The target is a bacterial cytoplasmic protein, or possibly one domain of it. Its binding site is a face of beta strands and an adjoining loop, where hydrophobic side chains lie among charged ones, mostly acidic.

Target sequence: MVIGACKIVLRIPDSQSLKSKRYIVRKIKDRVRHRFNVSISEVDDQDLWQVTSIGFATVSNDRKIVQSTLDQVVNMVEDMGVGELLDYTIEIL

The binder is a nanobody that starts as: QVQLQESGGGLVQPGGSLRLSCAASGSDISKYAIGWYRQPPGKQREWVATITSQGITHYADSVKGRFAISRDNAKNTVYLQMNDLKPEDTAVYYCNAERLFFNSWGQGTQVTVSS

Modelled complex:
Amino acid sequence: MVIGACKIVLRIPDSQSLKSKRYIVRKIKDRVRHRFNVSISEVDDQDLWQVTSIGFATVSNDRKIVQSTLDQVVNMVEDMGVGELLDYTIEIL
Amino acid sequence: QVQLQESGGGLVQPGGSLRLSCAASGSDISKYAIGWYRQPPGKQREWVATITSQGITHYADSVKGRFAISRDNAKNTVYLQMNDLKPEDTAVYYCNAERLFFNSWGQGTQVTVSS
Repeated sequence: MVIGACKIVLRIPDSQSLKSKRYIVRKIKDRVRHRFNVSISEVDDQDLWQVTSIGFATVSNDRKIVQSTLDQVVNMVEDMGVGELLDYTIEIL
Repeated sequence: QVQLQESGGGLVQPGGSLRLSCAASGSDISKYAIGWYRQPPGKQREWVATITSQGITHYADSVKGRFAISRDNAKNTVYLQMNDLKPEDTAVYYCNAERLFFNSWGQGTQVTVSS
């Protein structure tokens, strides 16, 4: 059993309230869950208006599938164009 | 796990410079993304700059060209060089160390820019 986890830190420059940030975070979660079999949530920075930390995880029997899924989620979030990716960290357990 | 201590804050005139330090203990900082945030009086904490574990830097538009973030992994320390300081840069400055399972904040250092 292979578990992969990723945390991204995303700057949302156009957000001017917690409400507008939460809307953008919801869009990200919904789009990702539609395409990928991952558990995904905002995991830190809930009180910041312009920064969010989003964590997601997946499980498979194949390390390459786990790595590919995590990489594709990061690419999708970048391609959505809703923010600037400040950093991300991937770990395969 | 990682403990952070900011230093280097103080009172400075507009146009002046300060260098903030974020000294880490309890863990090797080389694996962490390190961010600087600030909280102006009466406002929410806002992002200033980030340096990744790979040395890639990101800046808020309001500080680009004036601030420079750097890391010295041998000293387990991250720096924020702040040049051409303005009254709107007045805030408590916090450093943040982030890794997959951990998110640590320092206690903050006060920066005051006044004429």

Residues are numbered sequentially along each chain, not by an antibody convention. All structures here are computed, so every effect on binding is a prediction rather than a measurement. Each design builds on the current lead, initially the starting nanobody.

## H58R

True or false: H58R is predicted to strengthen binding? False; binding is essentially unchanged, and His58 stays. This CDR2 histidine hydrogen-bonds to the target's Glu84 and Leu86 backbone, and rests against Leu86. Arginine keeps that packing, forms a salt bridge with Glu84 and bonds to the Leu85 backbone instead. Elsewhere, binder Glu98 loses its hydrogen bond to target Ser53, so gains and losses may cancel.

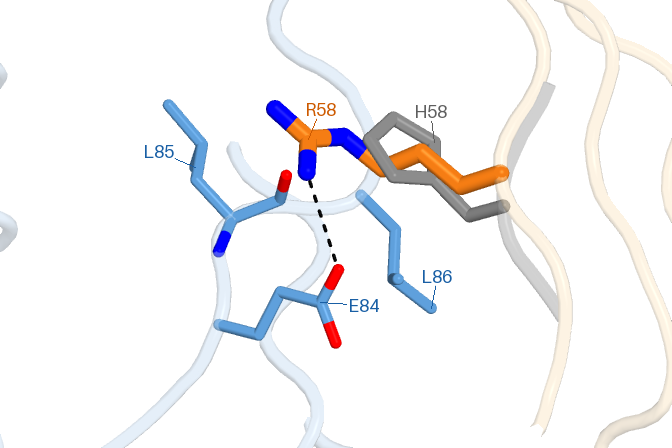
H58R, with the old side chain gray, the new one orange, and target Glu84, Leu85 and Leu86 blue. The close-ups each come from a single predicted structure, whose polar contacts are dashed; the text goes by what most predictions agree on, which may be fewer bonds.

## F102M/N103S

Would F102M/N103S be expected to raise or lower binding relative to the current lead? Lower it, most likely. In CDR3, Phe102 grazes target Lys7 and Asn103 lies against target Asp44. The variant cannot be placed reliably on the target, and neither swap can be blamed alone.

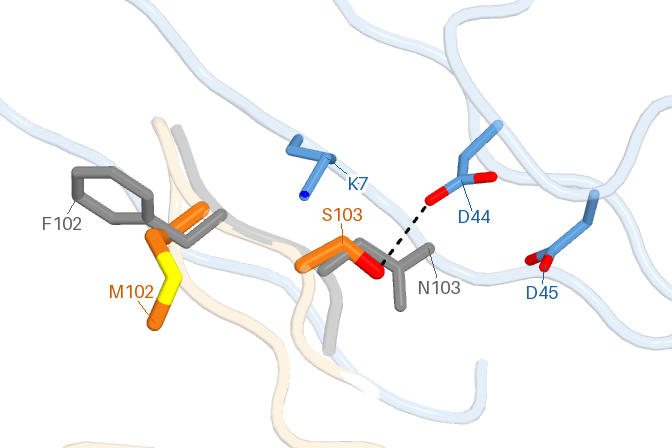
F102M/N103S beside target Lys7, Asp44 and Asp45.

## L100A

Does L100A retain, exceed or fall short of the current lead's predicted binding? It falls short. Leu100 in CDR3 contacts the target's Ala5, Cys6, Lys7, Thr89 and Glu91, and its backbone hydrogen-bonds to Lys7. Alanine is probably too short to cover this patch, though the variant's placement is uncertain.

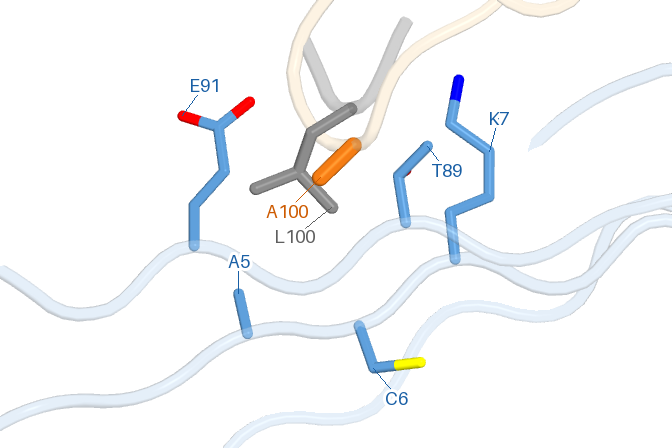
L100A beside target Ala5, Cys6, Lys7, Thr89 and Glu91.

## F101K

For predicted binding, is F101K an improvement or a regression? A regression. Phe101 in CDR3 only brushes target Glu91. Lysine could in principle pair with that acid, but no dependable bound arrangement emerges, and the faint original contact does not explain the loss.

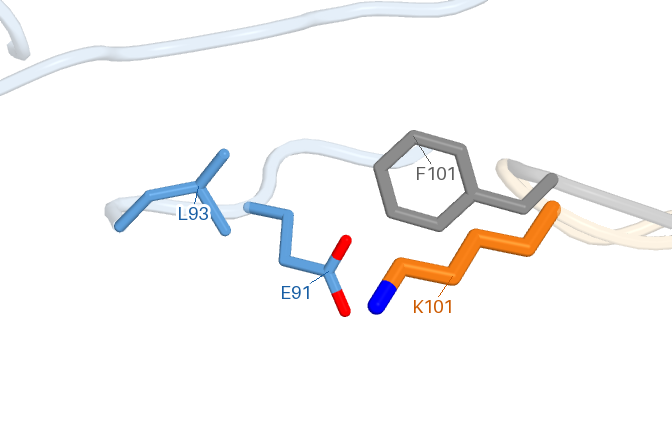
F101K near target Glu91 and Leu93.

## A33P

Does A33P strengthen or weaken the modelled complex? It weakens it. Ala33 in CDR1 sits against target Asp87, while proline's contacts are unresolved. Proline restricts the backbone and removes its amide hydrogen, which may distort this part of the binder.

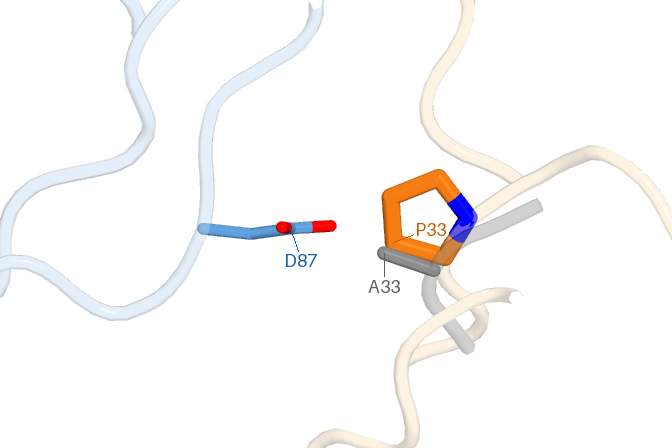
A33P beside target Asp87.

## L100P/F101N

True or false: L100P/F101N should tighten binding? False; predicted binding gets weaker. The swaps replace both the leucine covering the patch around target Lys7 and the phenylalanine near target Glu91. Lost hydrophobic bulk or a reshaped CDR3 could be responsible, but there is no trustworthy structure to decide.

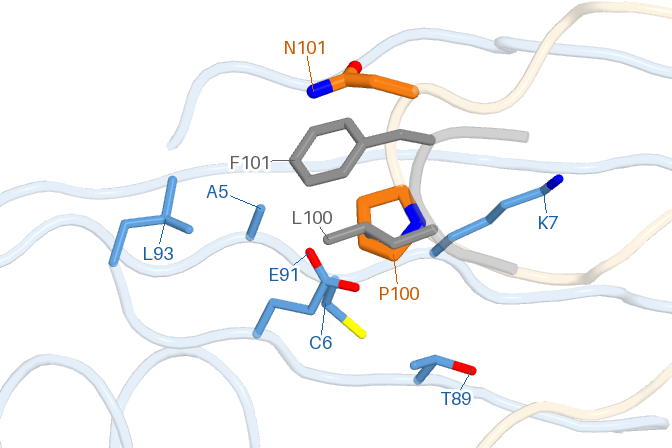
L100P/F101N near target Ala5, Cys6, Lys7, Thr89, Glu91 and Leu93.

## T52N

Would T52N be expected to raise or lower binding? Raise it greatly, most likely, and this design becomes the current lead. Thr52 in CDR2 simply rests against target Asp87. Asparagine keeps that contact and adds a hydrogen bond to the target's Leu86 backbone.

Next door, binder Ser53 now bonds to Asp87 through both backbone and side chain, and binder His58 gains packing against target Glu84. The longer amide side chain appears to reach an available backbone group, seating the rest of CDR2 along the strand.

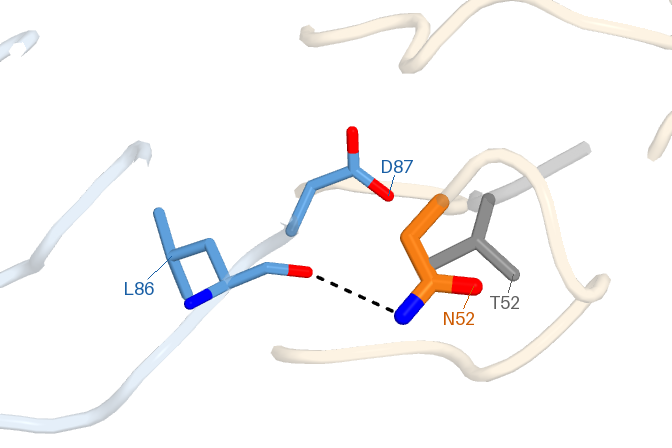
T52N beside target Leu86 and Asp87.

## L100F

Does L100F match, exceed or fall short of the current lead's computed binding? It falls short. Phenylalanine covers much the same patch as leucine, but the backbone hydrogen bond to target Thr89 gives way to packing. Binder Arg99 also loses its backbone bond to target Lys7, although binder Asn103 gains a bond to target Asp44. The larger ring may nudge the CDR3 backbone out of position.

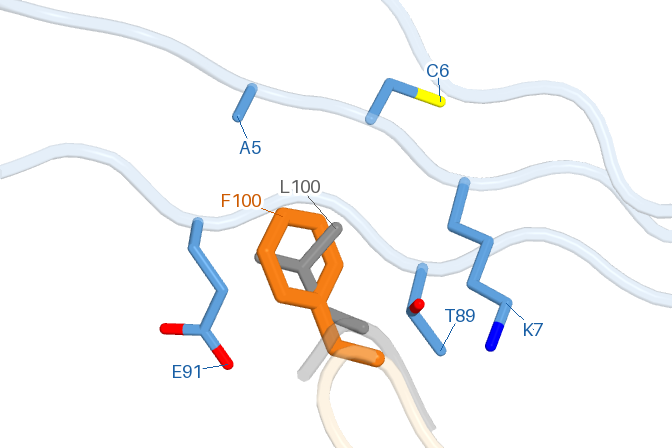
L100F beside target Ala5, Cys6, Lys7, Thr89 and Glu91.

## E98P/R99K

Is E98P/R99K a predicted improvement or a regression? A large regression. In CDR3, Glu98 forms a salt bridge with target Lys7, touches Val9 and bonds to the target's Ser53, though it lies near the like charges of Asp44 and Asp45. Binder Arg99 pairs with target Glu91 and bonds through its backbone to Lys7. The variant has no reliable placement; proline may bend the loop, but its effect cannot be separated from lysine's.

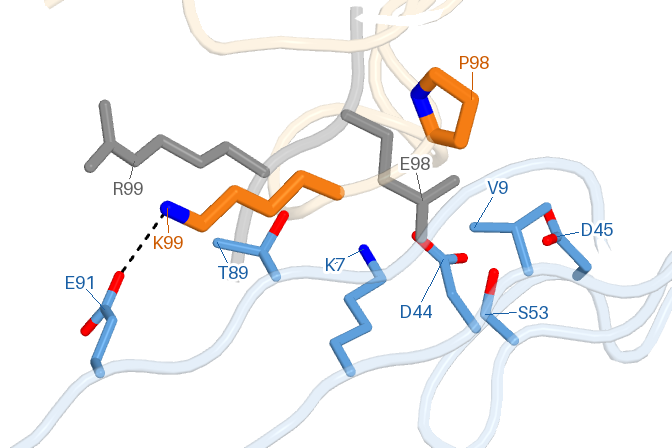
E98P/R99K near target Lys7, Val9, Asp44, Asp45, Ser53 and Glu91.

## T50K/E98F

Does T50K/E98F strengthen or weaken the predicted complex? It weakens it severely. Thr50 in CDR2 only skims target Leu86, while binder Glu98 occupies the polar spot by target Lys7. The new contacts are unknown. A charge beside leucine or a bulky ring among charged residues could each fit poorly.

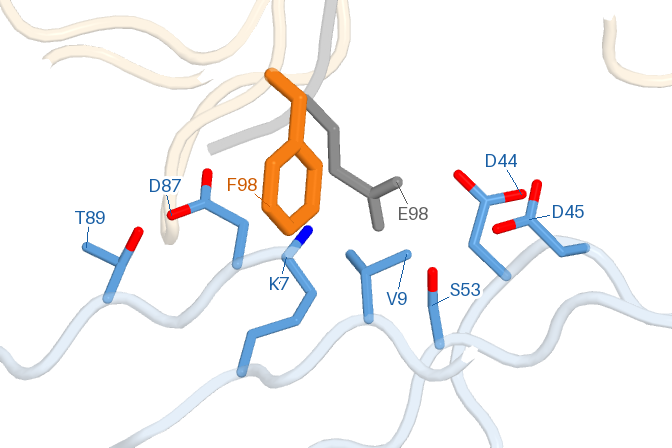
E98F near target Lys7, Val9, Asp44, Asp45 and Ser53.

## L100G/N103R

True or false: L100G/N103R strengthens modelled binding? False; it gets much weaker. In the current lead, Leu100 covers the patch around target Lys7, and Asn103 touches target Asp44 and bonds to Asp45. Arginine might suit those acids, but glycine removes a whole side chain and may loosen CDR3. The variant finds no clear position, and each swap's share is unknown.

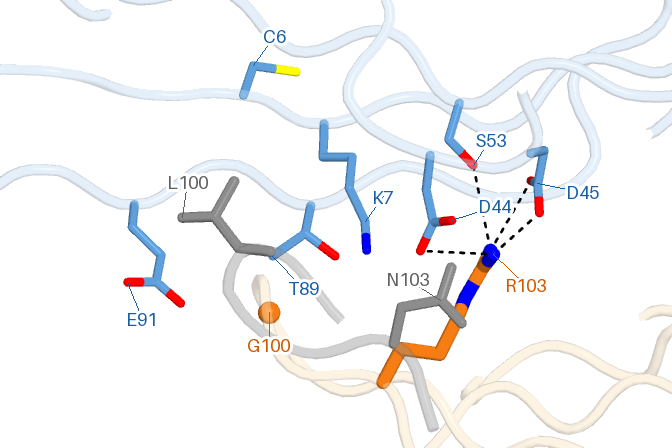
L100G/N103R near target Cys6, Lys7, Asp44, Asp45, Thr89 and Glu91.

## F101M

Should F101M raise or lower predicted binding? Lower it, most likely. Binder Phe101 scarcely reaches target Glu91, and methionine makes no lasting target contact. These contacts explain little, but since lysine also does worse here, the ring may help shape CDR3.

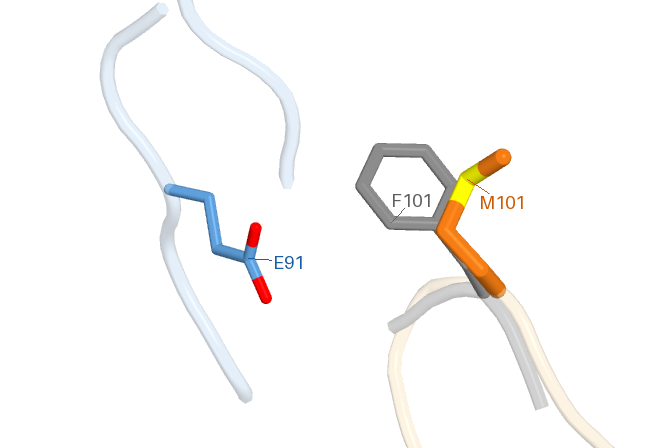
F101M near target Glu91.

## N52T/S53L

Is N52T/S53L expected to retain, exceed or fall short of the current lead's binding? It falls far short, with no convincing bound structure. Threonine undoes the swap that reached the target's Leu86 backbone, while leucine removes the binder hydroxyl that bonds to target Asp87. The reversal probably costs much by itself, and leucine may add to the loss.

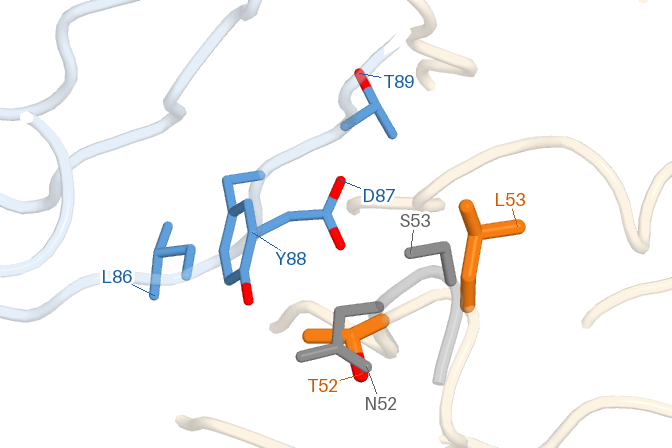
N52T/S53L laid onto the earlier design's pose, with target Leu86, Asp87, Tyr88 and Thr89.

## F102W

In computed binding, is F102W an improvement or a regression? Neither; it performs on par, and Phe102 stays. Both rings make only glancing contact with target Lys7, suggesting that this CDR3 position has room for extra bulk but gains nothing from it.

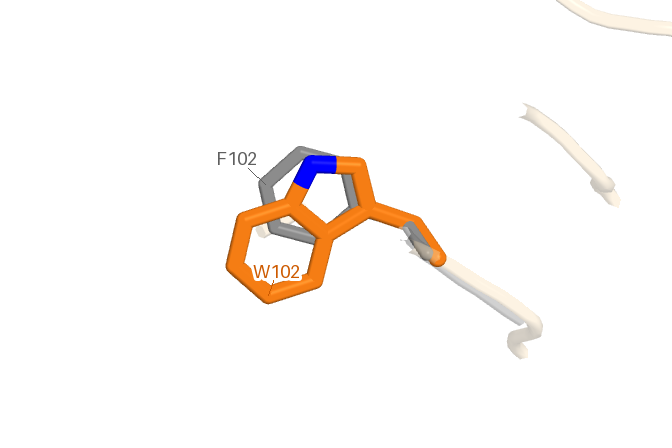
A close-up of F102W on the binder.

## Q54R

Does Q54R strengthen or weaken the modelled complex? It strengthens it, and joins T52N in the current lead. Gln54 in CDR2 has no consistent contact with the target. Arginine forms a salt bridge with target Asp87, hydrogen-bonds to the Tyr88 backbone and lies against Tyr88. Its length and positive charge seem well suited to this acidic stretch of strand.

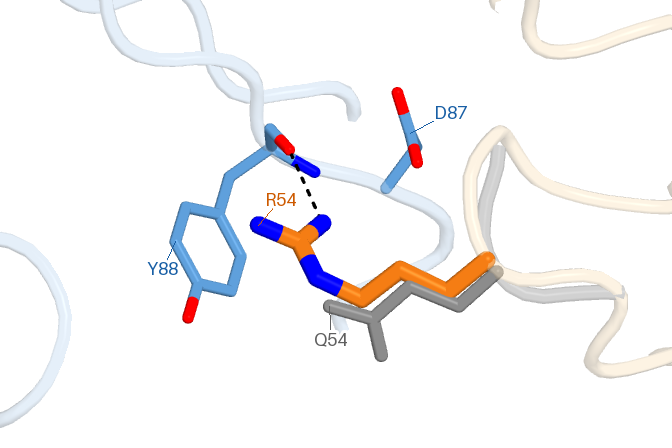
Q54R beside target Asp87 and Tyr88.

## L100Y

True or false: L100Y improves predicted binding? False; binding gets far weaker. Tyrosine touches and hydrogen-bonds to target Glu91, but gives up leucine's packing against Ala5, Cys6 and Lys7 and its backbone bonds to Lys7 and Thr89. As with phenylalanine, the ring probably fits less well than leucine's branched chain.

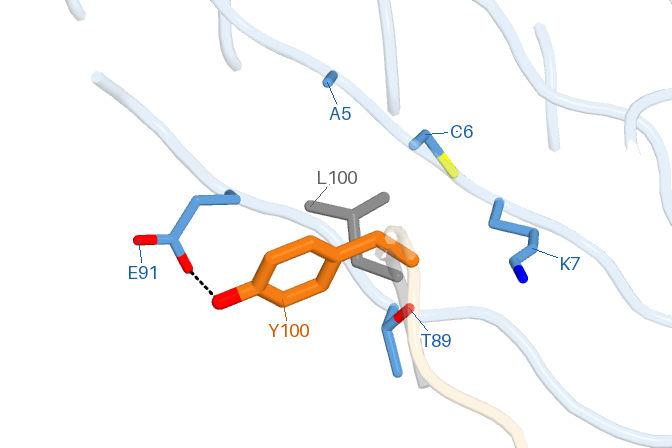
L100Y beside target Ala5, Cys6, Lys7, Thr89 and Glu91.

## H58F/E98S

Would H58F/E98S be expected to raise or lower binding? Raise it, most likely, and both swaps enter the current lead. Phe58 keeps histidine's packing against target Glu84 and Leu86 but loses the hydrogen bond to Glu84. Ser98 trades glutamate's contacts, including the salt bridge, for a hydrogen bond to target Lys7, while binder Leu100 loses its backbone bond to that lysine.

Removing a negative charge near target Asp44 and Asp45 may outweigh these losses, and phenylalanine may suit Leu86 better. Neither swap is tested alone, so the credit belongs to the pair.

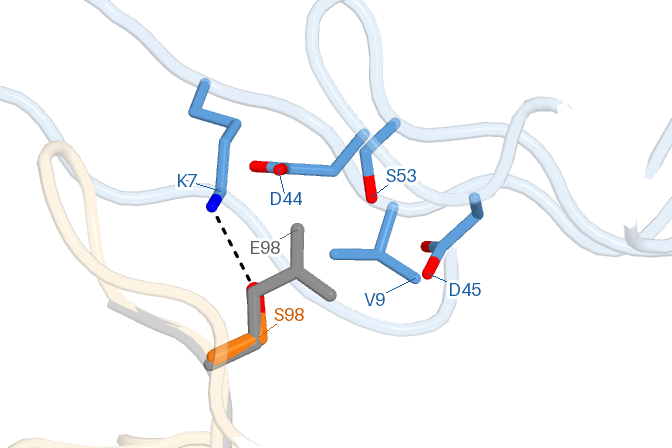
E98S near target Lys7, Val9, Asp44, Asp45 and Ser53.

## What does this target want from a binder?

The best design overall carries T52N/Q54R/H58F/E98S. It has a confidently modelled interface and is predicted to bind far better than the start.

Its sequence is: QVQLQESGGGLVQPGGSLRLSCAASGSDISKYAIGWYRQPPGKQREWVATINSRGITFYADSVKGRFAISRDNAKNTVYLQMNDLKPEDTAVYYCNASRLFFNSWGQGTQVTVSS

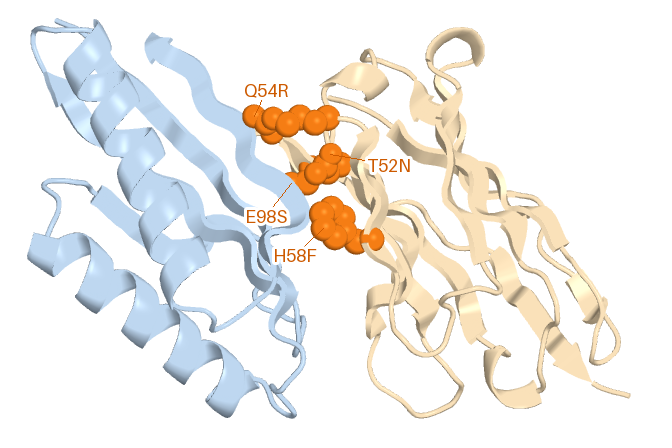
The final complex, with the target pale blue, the binder pale orange and side chains that differ from the start as orange spheres.

The predictions favor a polar CDR2 along target Leu86, Asp87 and Tyr88. The binder's Asn52 supplies an amide that reaches the backbone, Ser53 a small hydrogen-bond donor, and Arg54 a long, positively charged side chain. A hydrophobic ring at binder position 58 is favored together with a small, neutral, polar residue at 98.

In CDR3, they favor leucine at 100 over both smaller and aromatic replacements, and phenylalanine at 101 despite its slight contact. Position 102 accepts either ring tried. The framework also contributes contacts, though no swap tests them: binder Tyr37, Arg45 and Trp105 meet target Leu48, binder Gln44 meets Trp49, and binder Trp47 covers Arg11, Val51 and Leu86.

The predictions argue against proline at binder position 33. With less certainty, because these swaps come in pairs, they also disfavor proline or glycine at 100, proline or phenylalanine at 98, lysine at 50 and leucine at 53.